The target is a dihydroneopterin aldolase/epimerase domain-containing protein from Pseudomonadota.

Target sequence: MKAQIELTDLDLNIAIGSYTEGDVVPDKHILDLNLSIDPALVLIDQDQMDRVFDYDPLIREIQRLAEEMHYETQERFITRIVDECVRYNEIKSVEVFLRKSPVFGSSGELGVRLEIGESDLANLRTNR

Starting binder: QIDYSKYKFSRPELLLRFRVPLKAYRRNGGDSDEARERLRRFLERAGIDPSDVPVNLSEYVRPGDTDEEAFQRFLEAVRRAQQ

Predicted complex (target, then binder):
Amino acid sequence: MKAQIELTDLDLNIAIGSYTEGDVVPDKHILDLNLSIDPALVLIDQDQMDRVFDYDPLIREIQRLAEEMHYETQERFITRIVDECVRYNEIKSVEVFLRKSPVFGSSGELGVRLEIGESDLANLRTNR
Amino acid sequence: QIDYSKYKFSRPELLLRFRVPLKAYRRNGGDSDEARERLRRFLERAGIDPSDVPVNLSEYVRPGDTDEEAFQRFLEAVRRAQQ
């Protein structure tokens, strides 16, 4: 049995990259975030918030981090997302996909996808 | 014309970074402490003295503006500050 929380197509208020005259400057940075959790946090016997994973604080902090500062790379912001995810023991594994558009004329998407399995995520927690 | 050599960023870089306080302003439905703080932070990072230009996004933004249109009004304030 597998359970996942899926955040899809979150438009982040973030500034990533350095640009000069003639460069195409992206106007969107979109986040997908998938979190594996214990199925017991989905198959609940009482309708109460203390029976589920409350993802709202995580999502709010990701948005706050996005707006806090400029990032030179998408990879640096992904690293901060992962650093935040490791604070939640309920999260067993993480997949993050961060992408920007447009990148060529008025079109194109360019993104970085990182998938972190349960053992690797546990190691990241231990090395905090 | 703006002398960008006085500042840390080119025009496209300024636009990229200006969008952060601009989106905060629009999300809040107007001026707010959050939008002002983000604009002030943007100015400091760009090397633009916050005392030289308006620190409220309402000075730059009209209803229905694109990001570029609001940014052009911001650039006009910067140009005046250089004179």
């Amino acid at each position: 049995m597998k359970a996942q929380i899926e955040l899809t197509d979150l438009d982040l208020n973030i500034a990533i990259g350095s640009y000069t005259e003639g460069d195409v400057v992206p106007d969107k940075h979109i986040l997908d975030l998938n979190l594996s959790i214990d199925p017991a946090l989905v198959l609940i016997d009482q309708d109460q918030m203390d029976r589920v994973f409350d993802y709202d604080p995580l999502i709010r902090e990701i948005q706050r981090l996005a707006e806090e500062m400029h990032y030179e790379t998408q990879e640096r912001f992904i690293t901060r997302i992962v650093d935040e995810c490791v604070r939640y023991n309920e999260i067993k594994s993480v997949e993050v996909f961060l992408r920007k558009s447009p990148v060529f004329g008025s079109s194109g998407e360019l993104g970085v996808r990182l998938e972190i399995g349960e053992s690797d995520l546990a190691n990241l927690r231990t090395n905090r | 014309q703006i002398d960008y050599s006085k500042y840390k960023f080119s025009r496209p870089e300024l636009l990229l970074r200006f969008r952060v306080p601009l989106k905060a302003y629009r999300r809040n439905g107007g001026d707010s402490d959050e939008a002002r703080e983000r604009l002030r932070r943007f100015l400091e990072r760009a090397g633009i003295d916050p005392s030289d230009v308006p620190v409220n996004l309402s000075e730059y933004v009209r209803p229905g503006d694109t990001d570029e249109e609001a940014f052009q009004r911001f650039l006009e304030a910067v140009r005046r500050a250089q004179q």

All structures and binding outcomes here are computed, with none measured.

Q: What does R11H, in the binder's first helix, do to the starting design?

A: Predicted binding is weaker. R11 only grazes target E21, yet with histidine there the binder cannot be placed reliably. A long, positive side chain may suit that acidic neighbor better, though so light a contact explains little. The starting design stays.

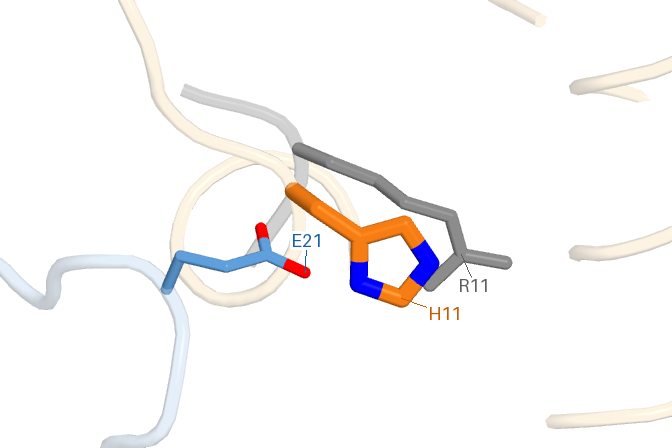
R11H beside target E21, with the old side chain gray, the new one orange and target residues blue. Throughout, dashed lines are the polar contacts of just the one model drawn; some don't hold up in repeat predictions, and the text doesn't count them.

Q: How does V20A/R27H, further along that helix, fare?

A: The pair is predicted to be damaging. V20 had a backbone hydrogen bond to target N13, and R27 a salt bridge with target E67, while the candidate has no dependable docked position. Alanine offers less nonpolar surface and histidine is mostly uncharged, so either could be responsible. Neither is kept.

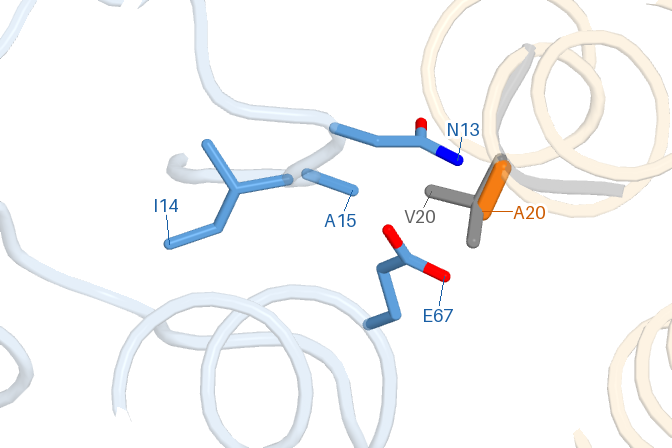
V20A, overlaid on the earlier design's pose, with target N13, I14, A15 and E67.

Q: What about E13T, also in the first helix?

A: Predicted binding is stronger. E13 rested against target S18, whereas threonine hydrogen-bonds to the backbone of target Y19. A short, neutral hydroxyl side chain seems to fit this loop better, even though binder K23 loses its hydrogen bond to the backbone of target D27. This becomes the best design so far.

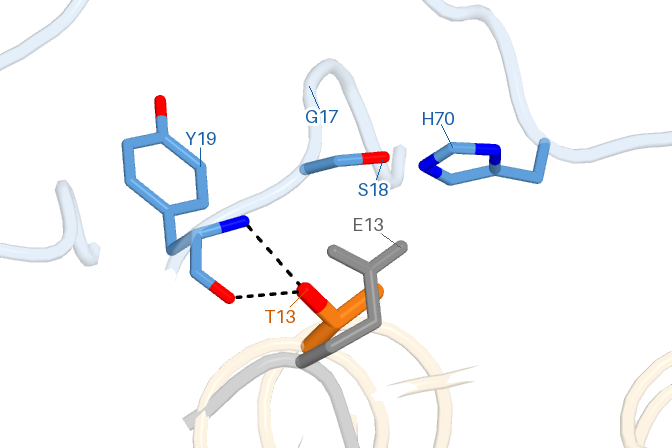
E13T among target G17, S18, Y19 and H70.

Q: What happens with T13K/R45Q, in the first and second helices?

A: Predicted binding is much weaker, and both are dropped. T13 supplied the hydrogen bond to target Y19, R45 had no consistent partner, and the candidate finds no convincing placement. A long, charged lysine replacing the compact threonine is the likelier cause, although the pair leaves that unproven.

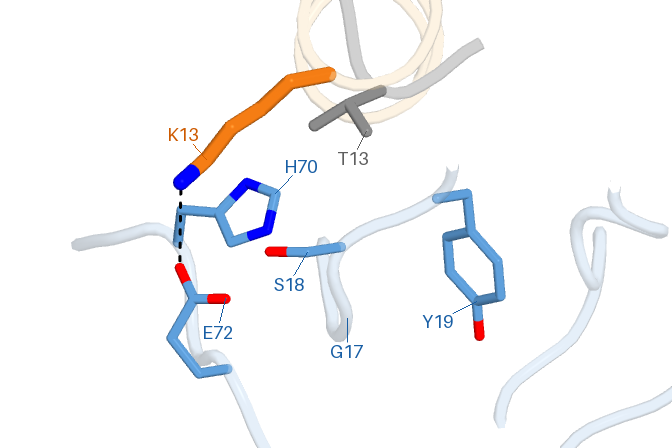
T13K near target S18, Y19, H70 and E72.

Q: How does F9H/R38V, in the opening loop and second helix, compare?

A: This candidate is predicted to be advantageous, and both mutations carry forward. F9 had no lasting contact, while H9 brushes target H70. R38 lay against target E67 and formed a salt bridge with it, but valine only skims it. Elsewhere, binder T13 settles against target S18, and binder R41 loses its hydrogen bond to the backbone of target E68. The R38 salt bridge is evidently dispensable here, but neither mutation can take sole credit.

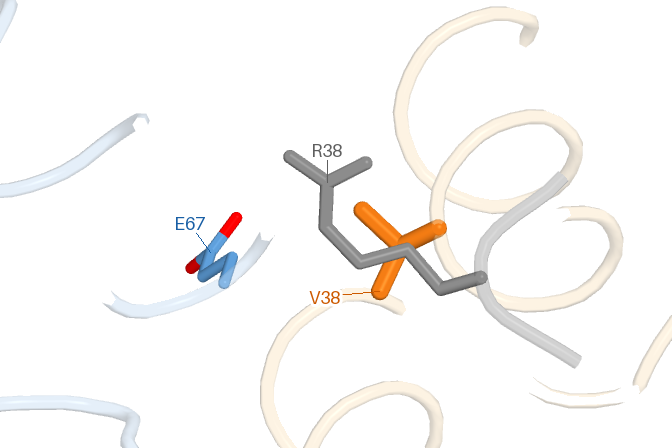
R38V next to target E67.

Q: What comes of K23M/R27K in the first helix?

A: It is predicted to be highly damaging and is discarded. K23 lay against target N13, R27 paired with target E67, and the candidate cannot be docked with any certainty. Methionine removes a charge, while lysine keeps one but lacks arginine's reach and broad hydrogen-bonding tip. Either difference might matter.

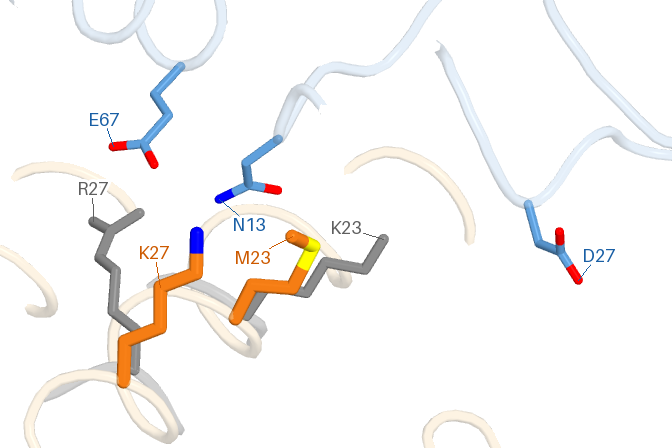
K23M/R27K, overlaid on the earlier design's pose, with target N13, D27 and E67.

Q: And S10W/P12H, around the start of the first helix?

A: Predicted binding is far weaker, so neither stays. Serine's hydrogen bond to the backbone of target Y19 disappears, and tryptophan finds no replacement partner. H12 covers target Y19, T20 and E21, as proline did. The lost bond is a plausible cause, but proline's rigidity may also help shape this end of the helix.

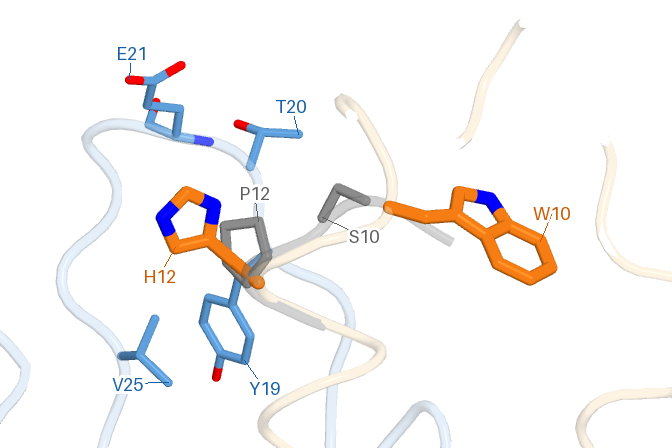
S10W/P12H with target Y19, T20, E21 and V25.

Q: What does I2V, near the binder's N-terminus, do?

A: It is predicted to be tolerated, with essentially no change. Neither isoleucine nor the smaller valine engages the target consistently. The best design so far keeps I2.

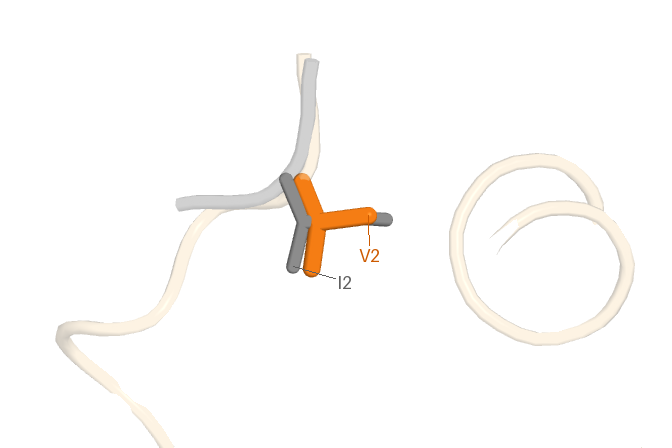
I2V, with no target residue close enough to show.

Q: How does R17M in the first helix turn out?

A: The mutation is predicted to be advantageous and is adopted. Both side chains lie against target H70, and a flexible, uncharged methionine may cover the ring without the cost of shielding a charge from water. The gain comes despite binder R45 losing a hydrogen bond it had by now formed to the backbone of target E68.

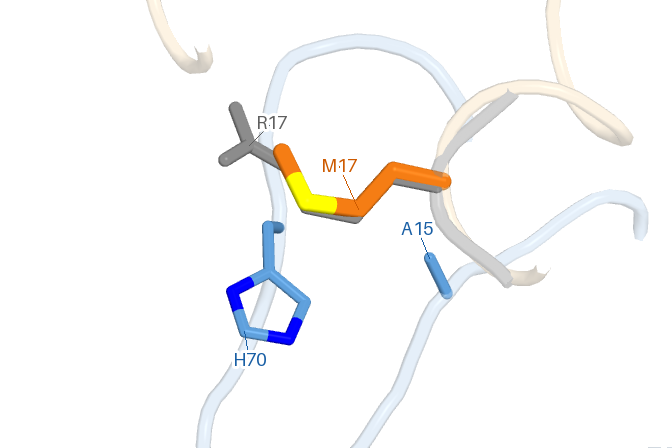
R17M beside target A15 and H70.

Q: What is the effect of R41H in the second helix?

A: Predicted binding is about the same. Arginine leans on target E68 but sits near the like-charged target R64. Histidine keeps the E68 contact without that apparent repulsion, which brings no clear benefit. R41 remains.

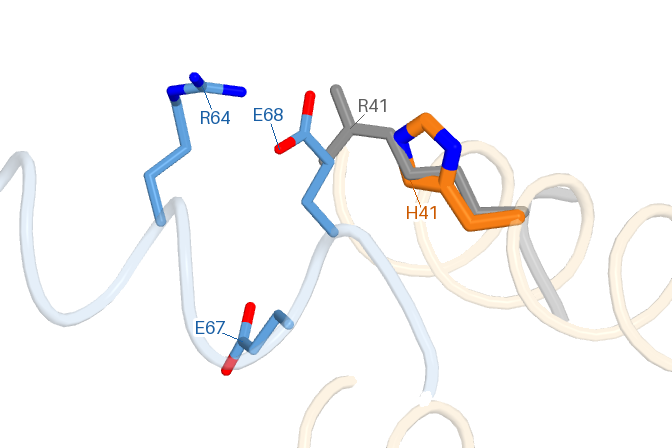
R41H near target R64, E67 and E68.

Q: What about R45N/E68Q, in the binder's second and third helices?

A: Predicted binding is stronger, making this the best design so far. Asparagine keeps arginine's contact with target M69 and adds a hydrogen bond to the backbone of target E68, a natural job for a short amide. Binder H9 now rests on target H70, and binder M17 reaches target A15. The binder's own position 68 has no regular target partner before or after, so the contacts point to N45, though its effect is not isolated.

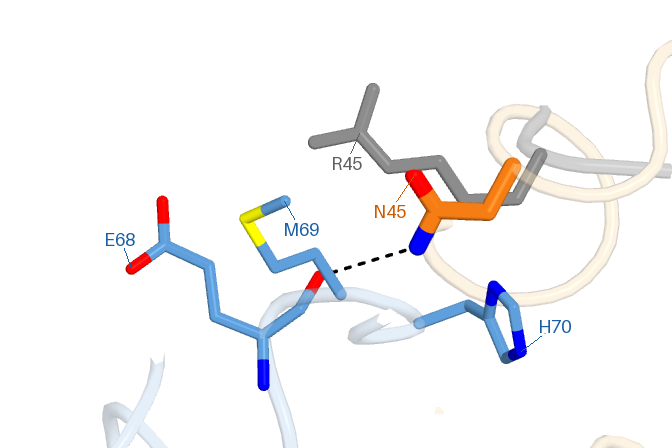
R45N with target E68, M69 and H70.

Q: How does the first helix take M17W/V20I?

A: The pair is predicted to be severely damaging and is set aside. W17 still meets target A15 and H70. I20, like valine, lies against target N13, I14, A15 and E67 and keeps the backbone hydrogen bond to N13. However, binder H9 loses target H70, and binder N45 loses target M69. The extra bulk at one or both positions may push neighboring parts of the binder away.

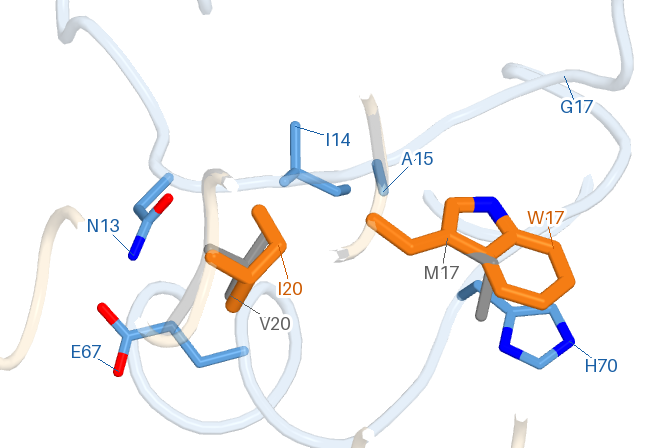
M17W/V20I among target N13, I14, A15, E67 and H70.

Q: What follows from T13D/R27Y in the same helix?

A: Predicted binding is weaker, and neither is retained. Aspartate preserves threonine's contact with target S18 and its bond to the Y19 backbone, but no longer touches target H70. Tyrosine gives up the salt bridge with target E67 and gains nothing. Binder H9, L16 and M17 also lose touch with target H70, V25 and A15, respectively. Both mutations shed contacts, so the cause remains open.

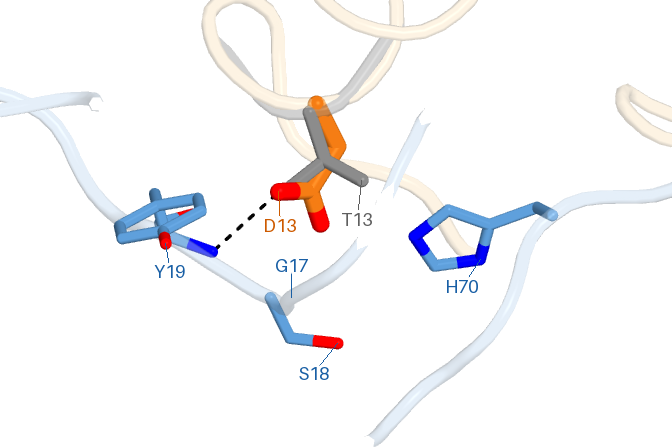
T13D near target G17, S18, Y19 and H70.

Q: What does I2V do in the current design?

A: Again it is predicted to be tolerated, without a gain. Position 2 still has no persistent target contact with either side chain, and isoleucine stays.

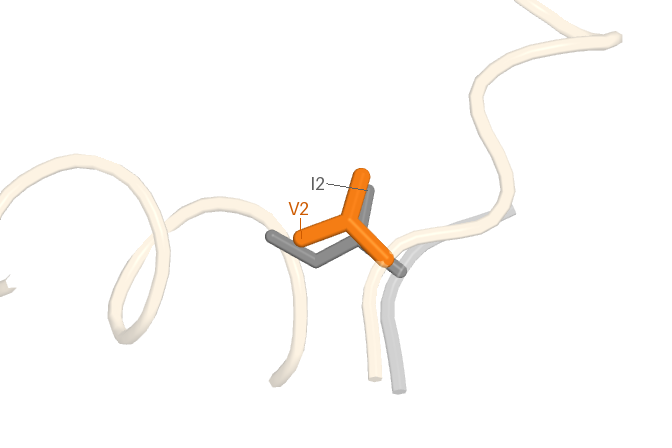
I2V, with no target residue near enough to draw.

Q: How does L16A in the first helix fare?

A: Predicted binding hardly changes. Leucine nestles against target A15, Y19 and V25, while alanine only grazes A15 and V25. Such a loss of nonpolar contact would often be costly, and the contacts do not explain why it is not here. L16 is kept.

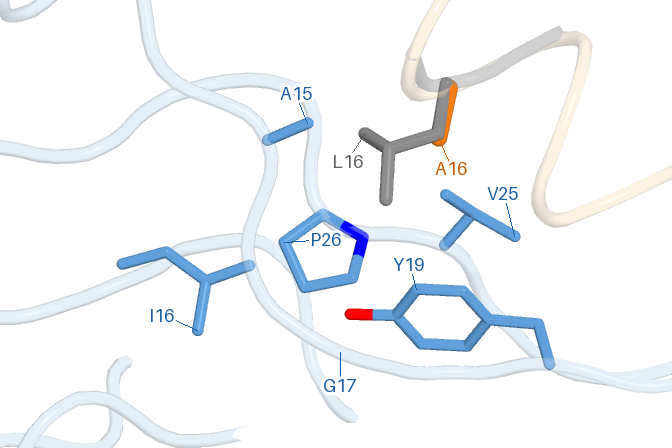
L16A facing target A15, Y19 and V25.

Q: What happens with E34R in the second helix?

A: The charge reversal is predicted to be neutral. E34 sits near the equally negative target E67, and arginine turns that into a salt bridge. But binder R27 loses its own bridge to E67, so the arginines may simply trade places as its partner. E34 stays.

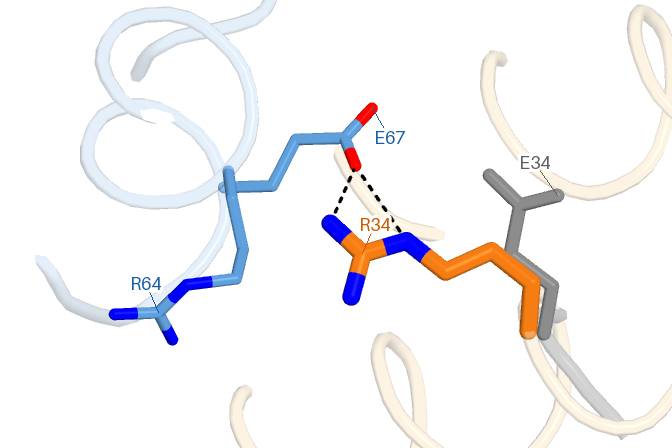
E34R near target R64 and E67.

Q: What about P50E/V78L, in a binder loop and the third helix?

A: Predicted binding is stronger, and both are kept. Neither position holds a contact with the target before or after, so contacts do not explain the gain. An effect on the binder's own fold is possible.

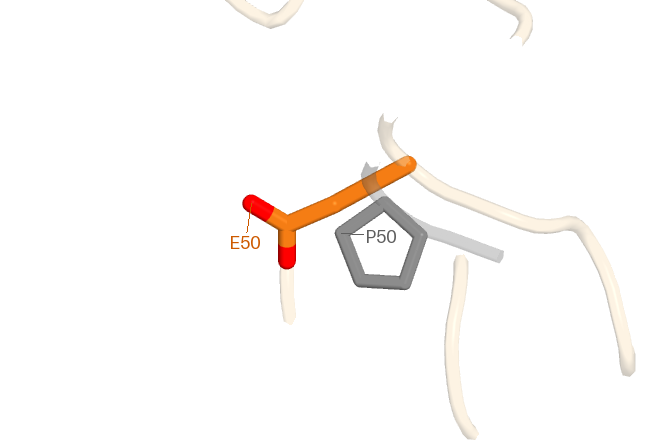
P50E, with no target residue close enough to show.

That candidate is the best overall, carrying F9H/E13T/R17M/R38V/R45N/P50E/E68Q/V78L. Its predicted binding is much stronger than the starting design's, and its interface is modelled with confidence.

Final binder: QIDYSKYKHSRPTLLLMFRVPLKAYRRNGGDSDEAREVLRRFLENAGIDESDVPVNLSEYVRPGDTDQEAFQRFLEALRRAQQ

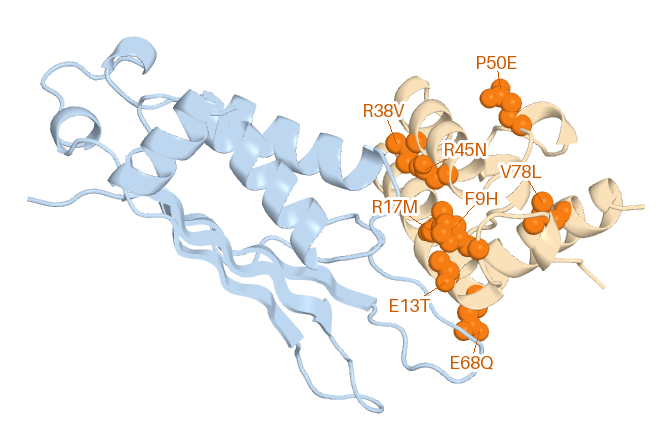
The final complex, with the target pale blue, the binder pale orange and side chains that differ from the start as orange spheres.

For this target, the predictions favor a binder whose first helix lies along the loop from target N13 to E21, with compact polar residues bonding to exposed target backbone. Binder S10 and T13 do this at target Y19, and binder N45 at target E68. Between the first two, binder P12 covers target Y19, T20 and E21.

In the middle, the predictions favor moderately sized nonpolar residues: binder M17 against target A15 and H70, and binder V20 against target N13, I14, A15 and E67. Binder H9 also meets target H70, while position 16 tolerates alanine. Around them, positive side chains meet the target's acids, with binder R11, K23, R27 and R41 pairing with target E21, D11, E67 and E68, respectively. Of these, position 41 also accepts histidine, and another arginine near target E67 brings no predicted gain.

The predictions argue against histidine at binder position 11, and prefer threonine to glutamate at 13 and methionine to arginine at 17. On the less certain evidence of paired mutations, they also discourage other charged residues at 13, added bulk at 10, 12 or 17, resizing V20, and replacing K23 or R27.